# Reading Antibody Swaps Against the Fusarin C Synthetase Carrier Domain

The target is the carrier domain of fusarin C synthetase from Gibberella fujikuroi.

Target sequence: KPLTETQERLKLGWLKALPFIDAAIGPDTDFFSAGGNSLRIVSLREYITREFGVTVSVFDLFQASTLGEMAAKIDGST

Starting antibody Fv, numbered sequentially along each chain: VH: EVTLKESGPALVKPTQTLTLTCTFSGFSLSTDNVDVGWIRQPPGKALEWLANIYYNDYKEYNPSLKNRLTISKDTSKNQVVLTMTNMDPVDTATYYCARLKKGAYDVWGQGTMVTVSS VL: DIQMTQSPSSLSASVGDRVTITCLASEDILIMIAWYQQKPGKAPKLLIYAINMLQSGVPSRFSGSGSGTDYTLTISSLQPEDFATYYCQQGGSSPVTFGGGTKVEIK

Here is the predicted structure of the unmutated complex.
């Protein structure tokens, strides 16, 4: 399942924030079902700010927790 | 309609290894995005977390029970298995499996009481 | 490790009372705090997740609040079925930890 450009760039942030490398990360993969937690979502948010230049809240990322949903949040913030 | 059920021995002797199985109905470990944890509760005492296993097979263990716990999935049987070595009378408790969702346990099994005595 | 200090350990209240149970975390939890109700001989039941999100099927008299290290479960008007033990739980950092519990008894 091909990833969008935003999803590809976001996936790199996921790989840095998560404790386990999983090459099967797709649009429907849930951050919290891949070992994510509150501290790791903070690390991901820092990556998002740096990589995309947008501000998203920890709550937004908690709610929109799949790769696809997060990417859509990022796109909607630009 | 999602249910979890623990199974295993009710009585274990000290030093023996406890094996508990959590069997799921209403969802599939192989296709659904499901995380599972184990929690125990000694009689009259508070809840104590034991382990989590995530959909991607990432595993976390209570460090106070270091090297005694192993958690694994058998997706073909729709089961999660917890093994705890070197059982002791202080490990007497009700053991629960529960579905983990974004840091909270939203569906629990009924629990299974395990007594450890000589 | 994040310790959850729950208070009070027990309380007595009458039907209709407003009940407040507090959890103090040793470190900032951010979002992942949950509250459970447990009746004797039964498994815990999730009431509140993510600080203030009401689990499906839970009456609206239950509410959660807080931030940082201080979190509160409130029962706005205690009902006969609410006499139980309540636990807070953080899932923000591994290991997962629970509070010591608060037993709510009928006065």

All structures and binding changes here are computed predictions rather than laboratory measurements.

## Heavy-chain Asn33→Glu / light-chain Leu30→Ile

Q: Do these swaps improve predicted binding, or are they a liability?

A: They improve it, and this design becomes the current lead. Asn33 hydrogen-bonds to target Ser33, whereas the longer Glu lies against Thr29, Asp30 and Ser33 and bonds to the Asp30 backbone. Leu30 meets target Ser38, while Ile, branching closer to the backbone, also reaches Leu39 and Val42. Either swap could account for the gain.

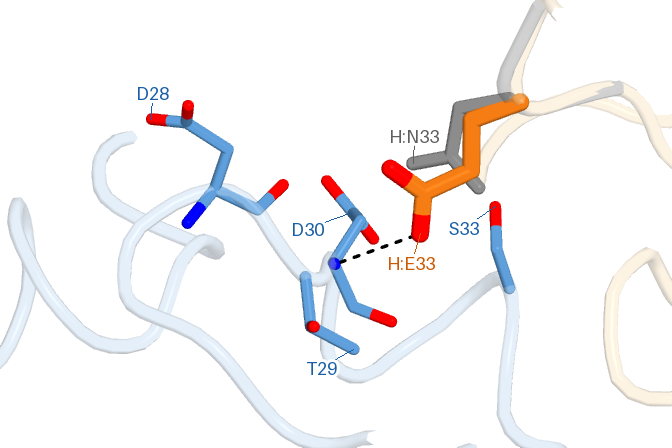
Heavy-chain Asn33→Glu, old side chain gray and new orange, with target Asp28, Thr29, Asp30 and Ser33 in blue. Dashes in these pictures mark polar contacts in a single prediction; some don't hold up in repeat predictions, and the text doesn't count them.

## Heavy-chain Tyr54→Lys / Tyr58→Gln

Q: If the current lead acquires these swaps, which way does predicted binding move?

A: Sharply downward, most likely. Tyr54 rests on target Ser33 and Gly35, and Tyr58 on target Pro19, Phe20 and Gly35. Their replacements only graze the surface, and heavy-chain Asp35 loses its hold on target Ser33. Flexible polar chains seem poor substitutes for broad rings here.

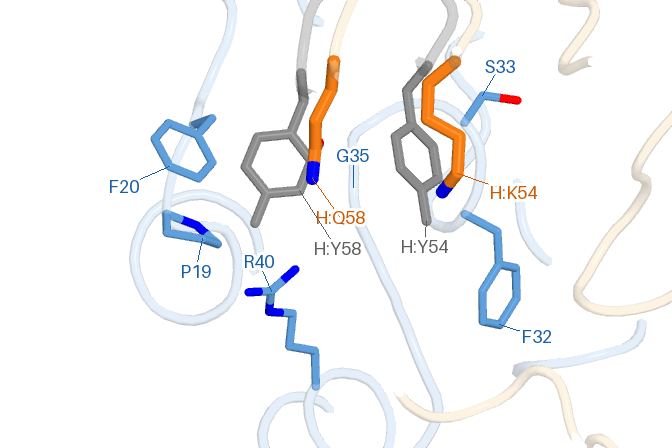
Heavy-chain Tyr54→Lys / Tyr58→Gln with target Pro19, Phe20, Ser33 and Gly35.

## Heavy-chain Tyr54→Leu / light-chain Ile31→Trp

Q: What is the expected binding outcome?

A: Probably much weaker binding, with no reliable placement on the target. Leu removes the ring covering target Ser33 and Gly35, while Trp may be too bulky where Ile31 fits against target Val58, Phe59 and Phe62. The two effects cannot be separated.

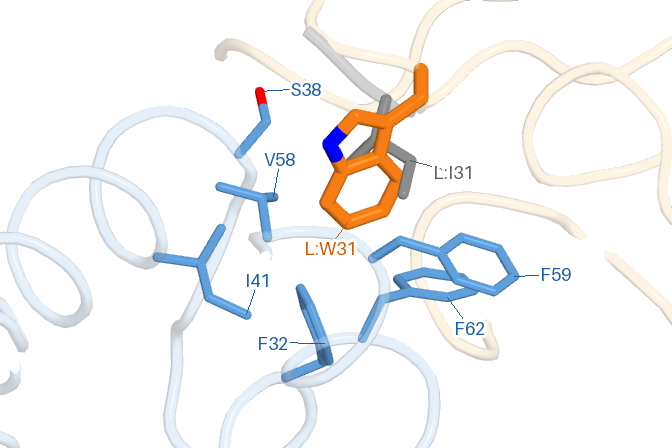
Light-chain Ile31→Trp with target Val58, Phe59 and Phe62.

## Heavy-chain Lys102→Gln / light-chain Ile31→Trp

Q: Does this pair help modelled binding or hinder it?

A: It is a severe liability, leaving the binding arrangement uncertain. Lys102 lies along target Phe32 and Phe62 and hydrogen-bonds to Ser65 and the Phe62 backbone. Shorter, uncharged Gln may not reproduce this, although Trp31 could also be responsible.

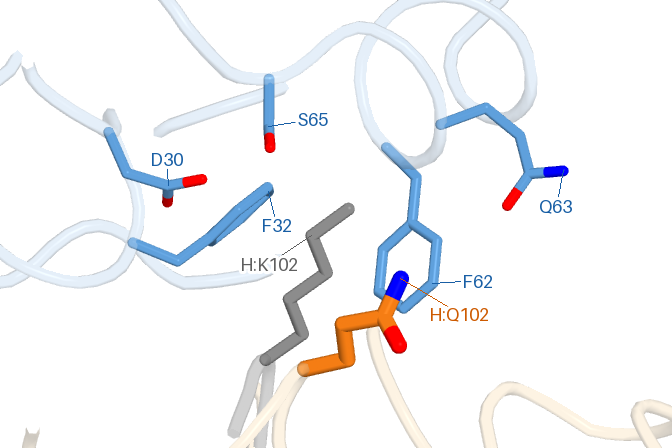
Heavy-chain Lys102→Gln, overlaid on the current lead's pose, with target Phe32, Phe62 and Ser65.

## Heavy-chain Asp35→Ser / light-chain Ile30→Leu

Q: Suppose the current lead takes both swaps. Where does predicted binding go?

A: Downward, most likely. Ser35 lacks the hydrogen bond that Asp makes to target Ser33. Returning to Leu30 keeps contact with target Ser38 but gives up Leu39 and Val42. Both chains lose contacts, so either swap may contribute.

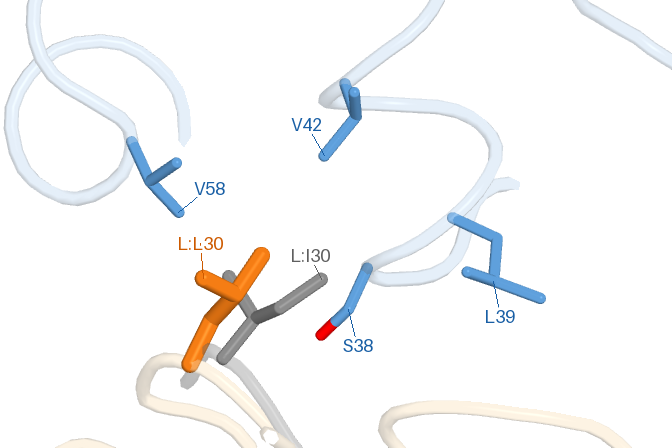
Light-chain Ile30→Leu with target Ser38, Leu39, Val42 and Val58.

## Heavy-chain Lys102→Phe

Q: What binding outcome should we expect?

A: Probably a large loss, and no dependable pose emerges. A ring might seem suited to target Phe32 and Phe62, but its side chain cannot donate Lys's hydrogen bonds. This lone swap suggests that the site favors a slender hydrocarbon stem with a charged tip.

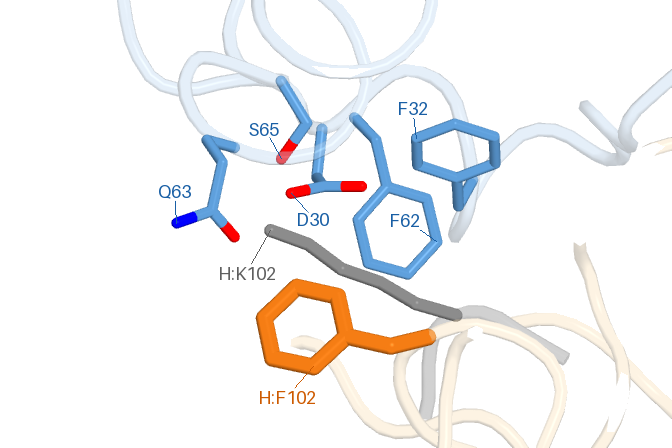
Heavy-chain Lys102→Phe, overlaid on the current lead's pose, with target Phe32, Phe62 and Ser65.

## Light-chain Gly92→Ala

Q: Does this swap improve predicted binding, or is it a liability?

A: It improves it, and Ala92 joins the current lead. Both Gly and Ala make backbone-to-backbone hydrogen bonds with target Ser38 and Leu39, so the contacts do not explain the gain. Ala's methyl restricts backbone motion and may steady the loop in its bonding shape.

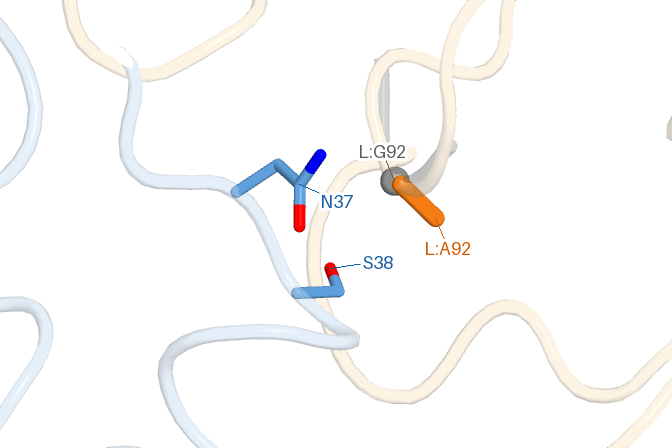
Light-chain Gly92→Ala with target Asn37 and Ser38.

## Light-chain Ala92→Phe

Q: With Phe here, which direction does modelled binding take?

A: Steeply downward, most likely, and the antibody cannot be placed with confidence. Ala92's hydrogen bonds to target Ser38 and Leu39 require the backbones to approach closely. A large ring may prevent that approach.

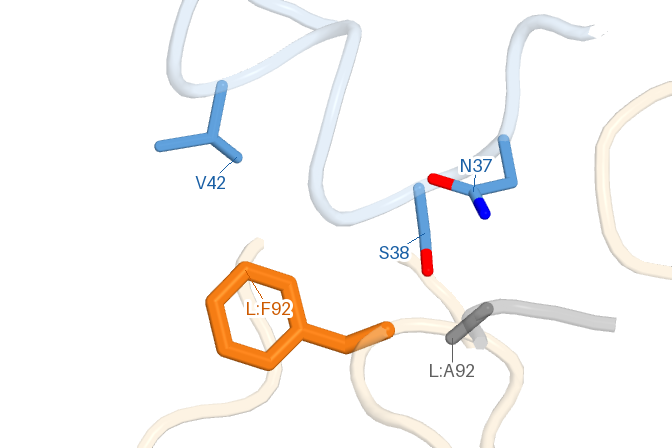
Light-chain Ala92→Phe with target Asn37, Ser38 and Val42.

## Heavy-chain Asp35→Ile / Lys102→Ala

Q: What is the expected effect on binding?

A: Probably greatly diminished binding, without a trustworthy pose. Ile cannot form Asp35's side-chain hydrogen bond to target Ser33. Ala lacks both Lys102's reach across target Phe32 and Phe62 and its bonding tip. Either loss could matter.

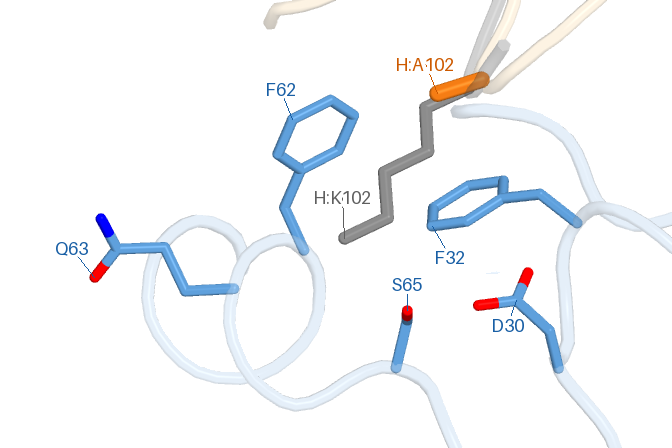
Heavy-chain Lys102→Ala with target Phe32, Phe62 and Ser65.

## Light-chain Ala92→Leu

Q: Is Leu an asset or a liability for predicted binding?

A: It is a major liability, with no clear docking arrangement. Like Phe, Leu may crowd the backbone pairing with target Ser38 and Leu39. Ala's advantage therefore seems to lie in compact shape more than in hydrophobicity.

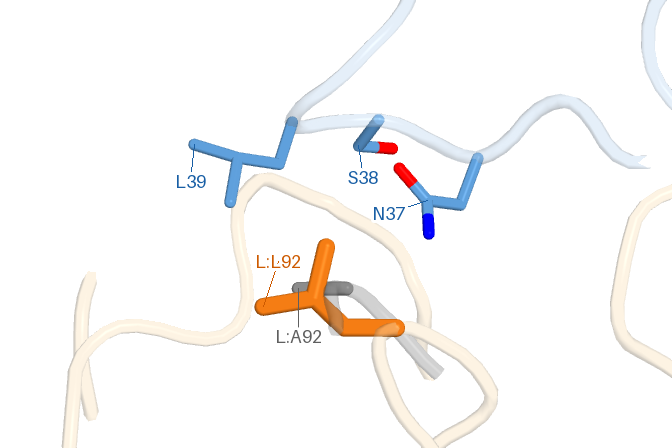
Light-chain Ala92→Leu with target Asn37, Ser38 and Leu39.

## Heavy-chain Tyr58→Gln / light-chain Gly91→His

Q: If the current lead acquires this pair, how does predicted binding shift?

A: Far downward, most likely. Gln58 keeps contact with target Phe20 but loses Pro19 and Gly35. Gly91 only brushes target Asn37 and Ser38, whereas His reaches Phe62. That new contact does not rescue the design, and its bulk may carry a cost of its own.

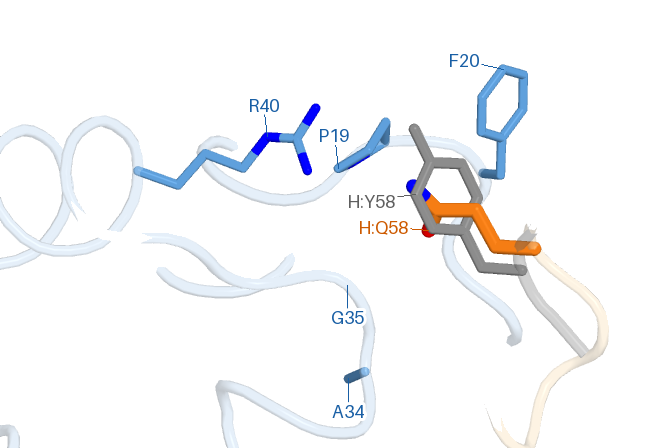
Heavy-chain Tyr58→Gln with target Pro19, Phe20 and Gly35.

## Heavy-chain Tyr58→Ser / Glu60→Asp

Q: What binding outcome is expected from these shorter side chains?

A: Probably much weaker binding. Ser58 gives up the ring's packing on target Pro19, Phe20 and Gly35, and Asp60 loses Glu's faint touch on target Arg40. Neither keeps a stable contact. The ring looks like the greater loss, though this design does not isolate it.

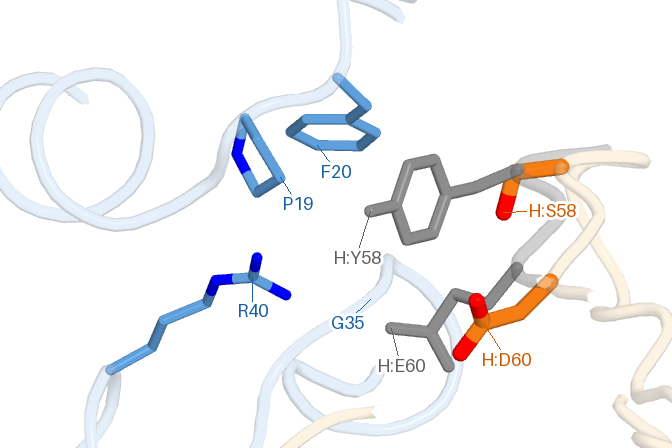
Heavy-chain Tyr58→Ser / Glu60→Asp with target Pro19, Phe20, Gly35 and Arg40.

## Heavy-chain Tyr58→Ser / light-chain Gly91→Tyr

Q: Does this combination improve modelled binding, or is it a liability?

A: It is a serious liability, and the pose is too uncertain to read. Ser again removes the ring facing target Pro19, Phe20 and Gly35. Tyr91 adds bulk near target Asn37 and Ser38, possibly disturbing the neighboring backbone bonds.

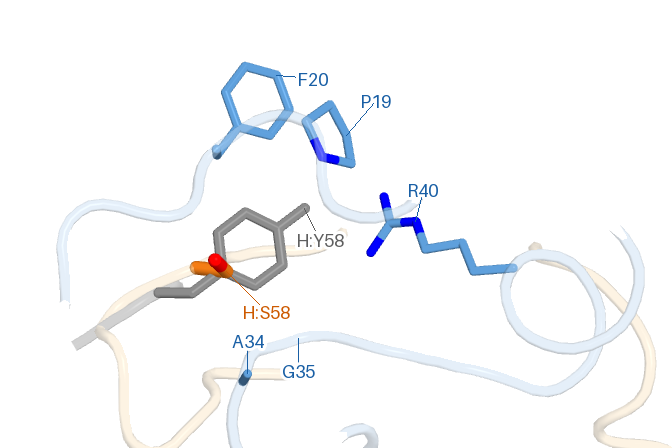
Heavy-chain Tyr58→Ser with target Pro19, Phe20 and Gly35.

## Heavy-chain Asp35→Asn / Asn56→Tyr

Q: Give the current lead these swaps. Which way does predicted binding move?

A: Upward, most likely, and both enter the current lead. Asn56 touches target Ala34 and bonds to its backbone. Tyr instead spreads over target Ile21, Thr29, Ser33 and Ala34, pairing backbones with Ser33. Asn35 loses Asp's hydrogen bond to target Ser33, and heavy-chain Glu33 now sits near the like charge of target Asp30. The wider packing plausibly outweighs these costs, but neither swap is tested alone.

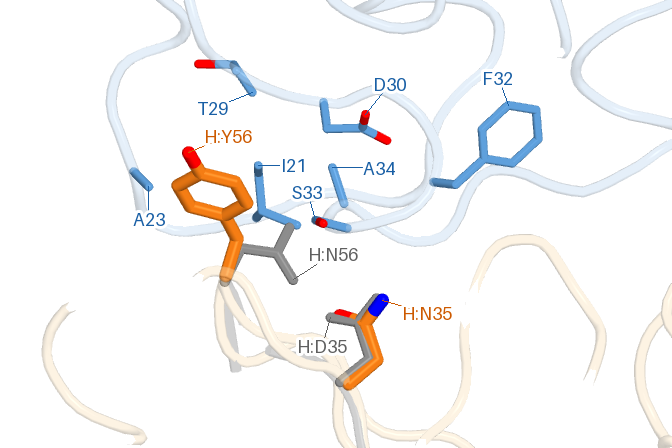
Heavy-chain Asp35→Asn / Asn56→Tyr with target Ile21, Thr29, Ser33 and Ala34.

## Heavy-chain Asn35→Ser

Q: What is the expected binding outcome?

A: Probably unchanged binding, so the current lead keeps Asn. Asn35 only skims target Phe32 and Ser33, and its replacement skims Ser33. There appears to be little to lose between these small polar residues.

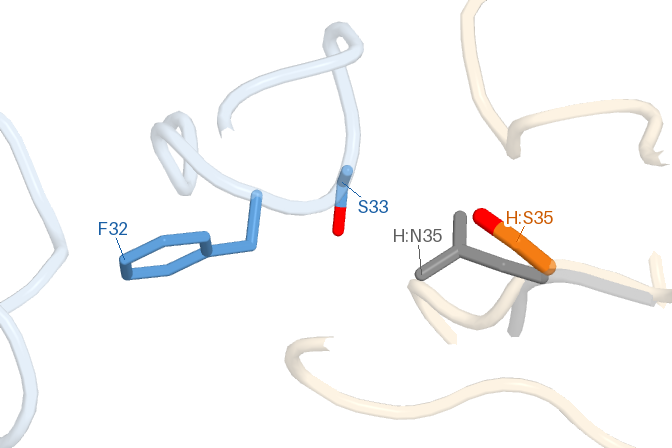
Heavy-chain Asn35→Ser with target Phe32 and Ser33.

## Light-chain Ile31→Asn / Met32→Gln

Q: Do these amides help predicted binding or hurt it?

A: They hurt it. Asn31 gives up Ile's packing on target Val58, Phe59 and Phe62. Gln32 hydrogen-bonds to target Ser38 and retains Phe62, but loses Met's contacts with Phe32 and Asn37. Light-chain Ile29 also loses its backbone bond to target Ser38. This largely hydrophobic patch seems to prefer nonpolar partners.

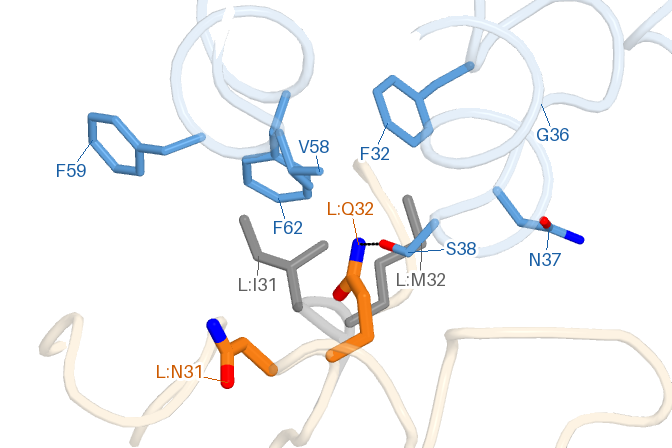
Light-chain Ile31→Asn / Met32→Gln with target Phe32, Ser38, Val58, Phe59 and Phe62.

## Heavy-chain Tyr55→Pro

Q: If Pro enters the current lead here, where does modelled binding head?

A: Downward, most likely. Both residues scarcely meet target Ser33, so the effect is probably indirect. Pro constrains the backbone and removes its amide hydrogen, which may reshape the loop. Heavy-chain Tyr54 loses its packing on target Ser33, and heavy-chain Glu33 its hydrogen bond there, although other contacts appear.

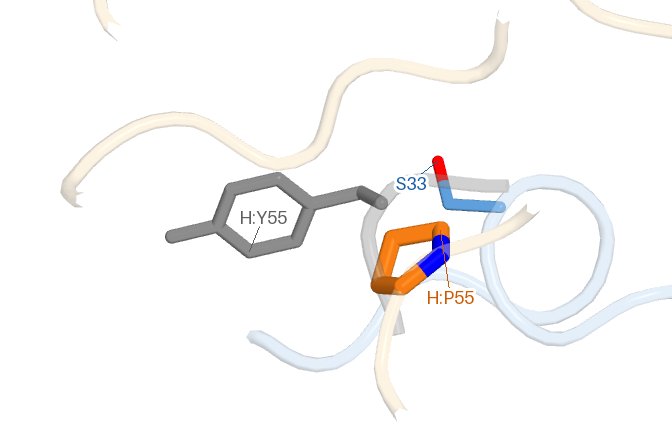
Heavy-chain Tyr55→Pro with target Ser33.

## Heavy-chain Tyr54→Asn / light-chain Ser94→Thr

Q: What should we expect for binding?

A: Probably a large drop. Asn54 trades the ring's packing on target Ser33 and Gly35 for a hydrogen bond to the Ser33 backbone, and heavy-chain Tyr56 loses its own bond there. Thr94 loses only Ser's slight contact with target Asn37. The missing ring is the likelier cause, though the pair leaves this unproven.

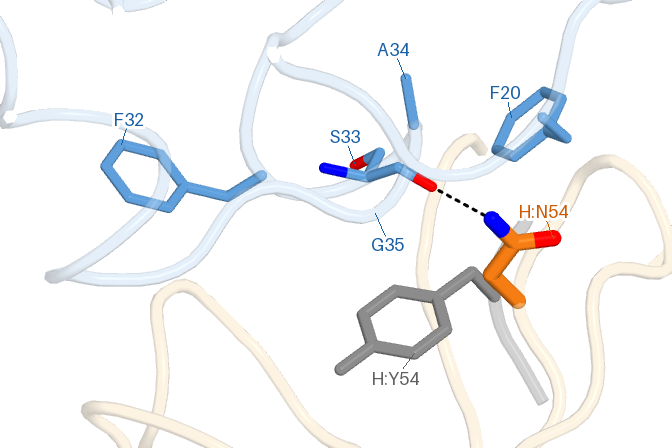
Heavy-chain Tyr54→Asn with target Ser33, Ala34 and Gly35.

## What this target wants from a binder

The best design carries heavy-chain Asn33→Glu / Asp35→Asn / Asn56→Tyr and light-chain Leu30→Ile / Gly92→Ala. It is predicted to bind far better than the start, with a confidently modelled interface.

Final sequence: VH: EVTLKESGPALVKPTQTLTLTCTFSGFSLSTDEVNVGWIRQPPGKALEWLANIYYYDYKEYNPSLKNRLTISKDTSKNQVVLTMTNMDPVDTATYYCARLKKGAYDVWGQGTMVTVSS VL: DIQMTQSPSSLSASVGDRVTITCLASEDIIIMIAWYQQKPGKAPKLLIYAINMLQSGVPSRFSGSGSGTDYTLTISSLQPEDFATYYCQQGASSPVTFGGGTKVEIK

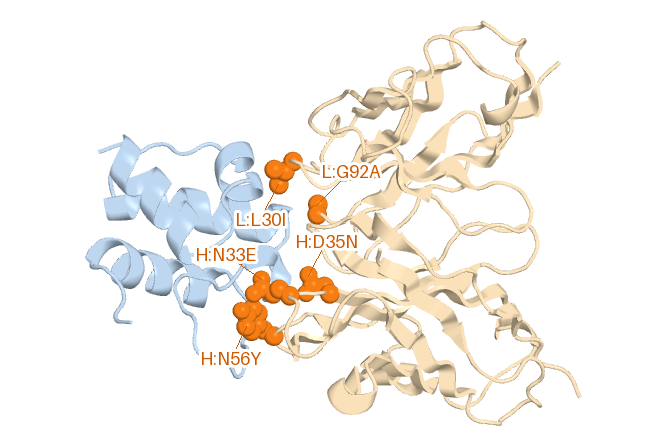
The final complex, target pale blue and binder pale orange, with side chains that differ from the start as orange spheres.

On the heavy chain, the predictions favor tyrosines at 54, 56 and 58, covering target Ser33 to Gly35 and nearby Pro19 and Ile21. They favor Lys102 for packing against target Phe32 and Phe62 while donating hydrogen bonds. Heavy-chain Glu33 supplies polar reach, and position 35 accepts Asn or Ser in the final setting.

On the light chain, they favor nonpolar Ile30, Ile31 and Met32 against target Phe32, Leu39, Val42, Val58, Phe59 and Phe62. Position 92 fares best as a small Ala, its backbone paired with target Ser38 and Leu39.

The clearest swaps to avoid, each tested alone, are Phe or Leu at light-chain 92, Phe at heavy-chain 102 and Pro at heavy-chain 55. From paired swaps, the predictions also discourage removing the rings at heavy-chain 54 and 58, enlarging light-chain 31 or 91, and making light-chain 31 and 32 polar.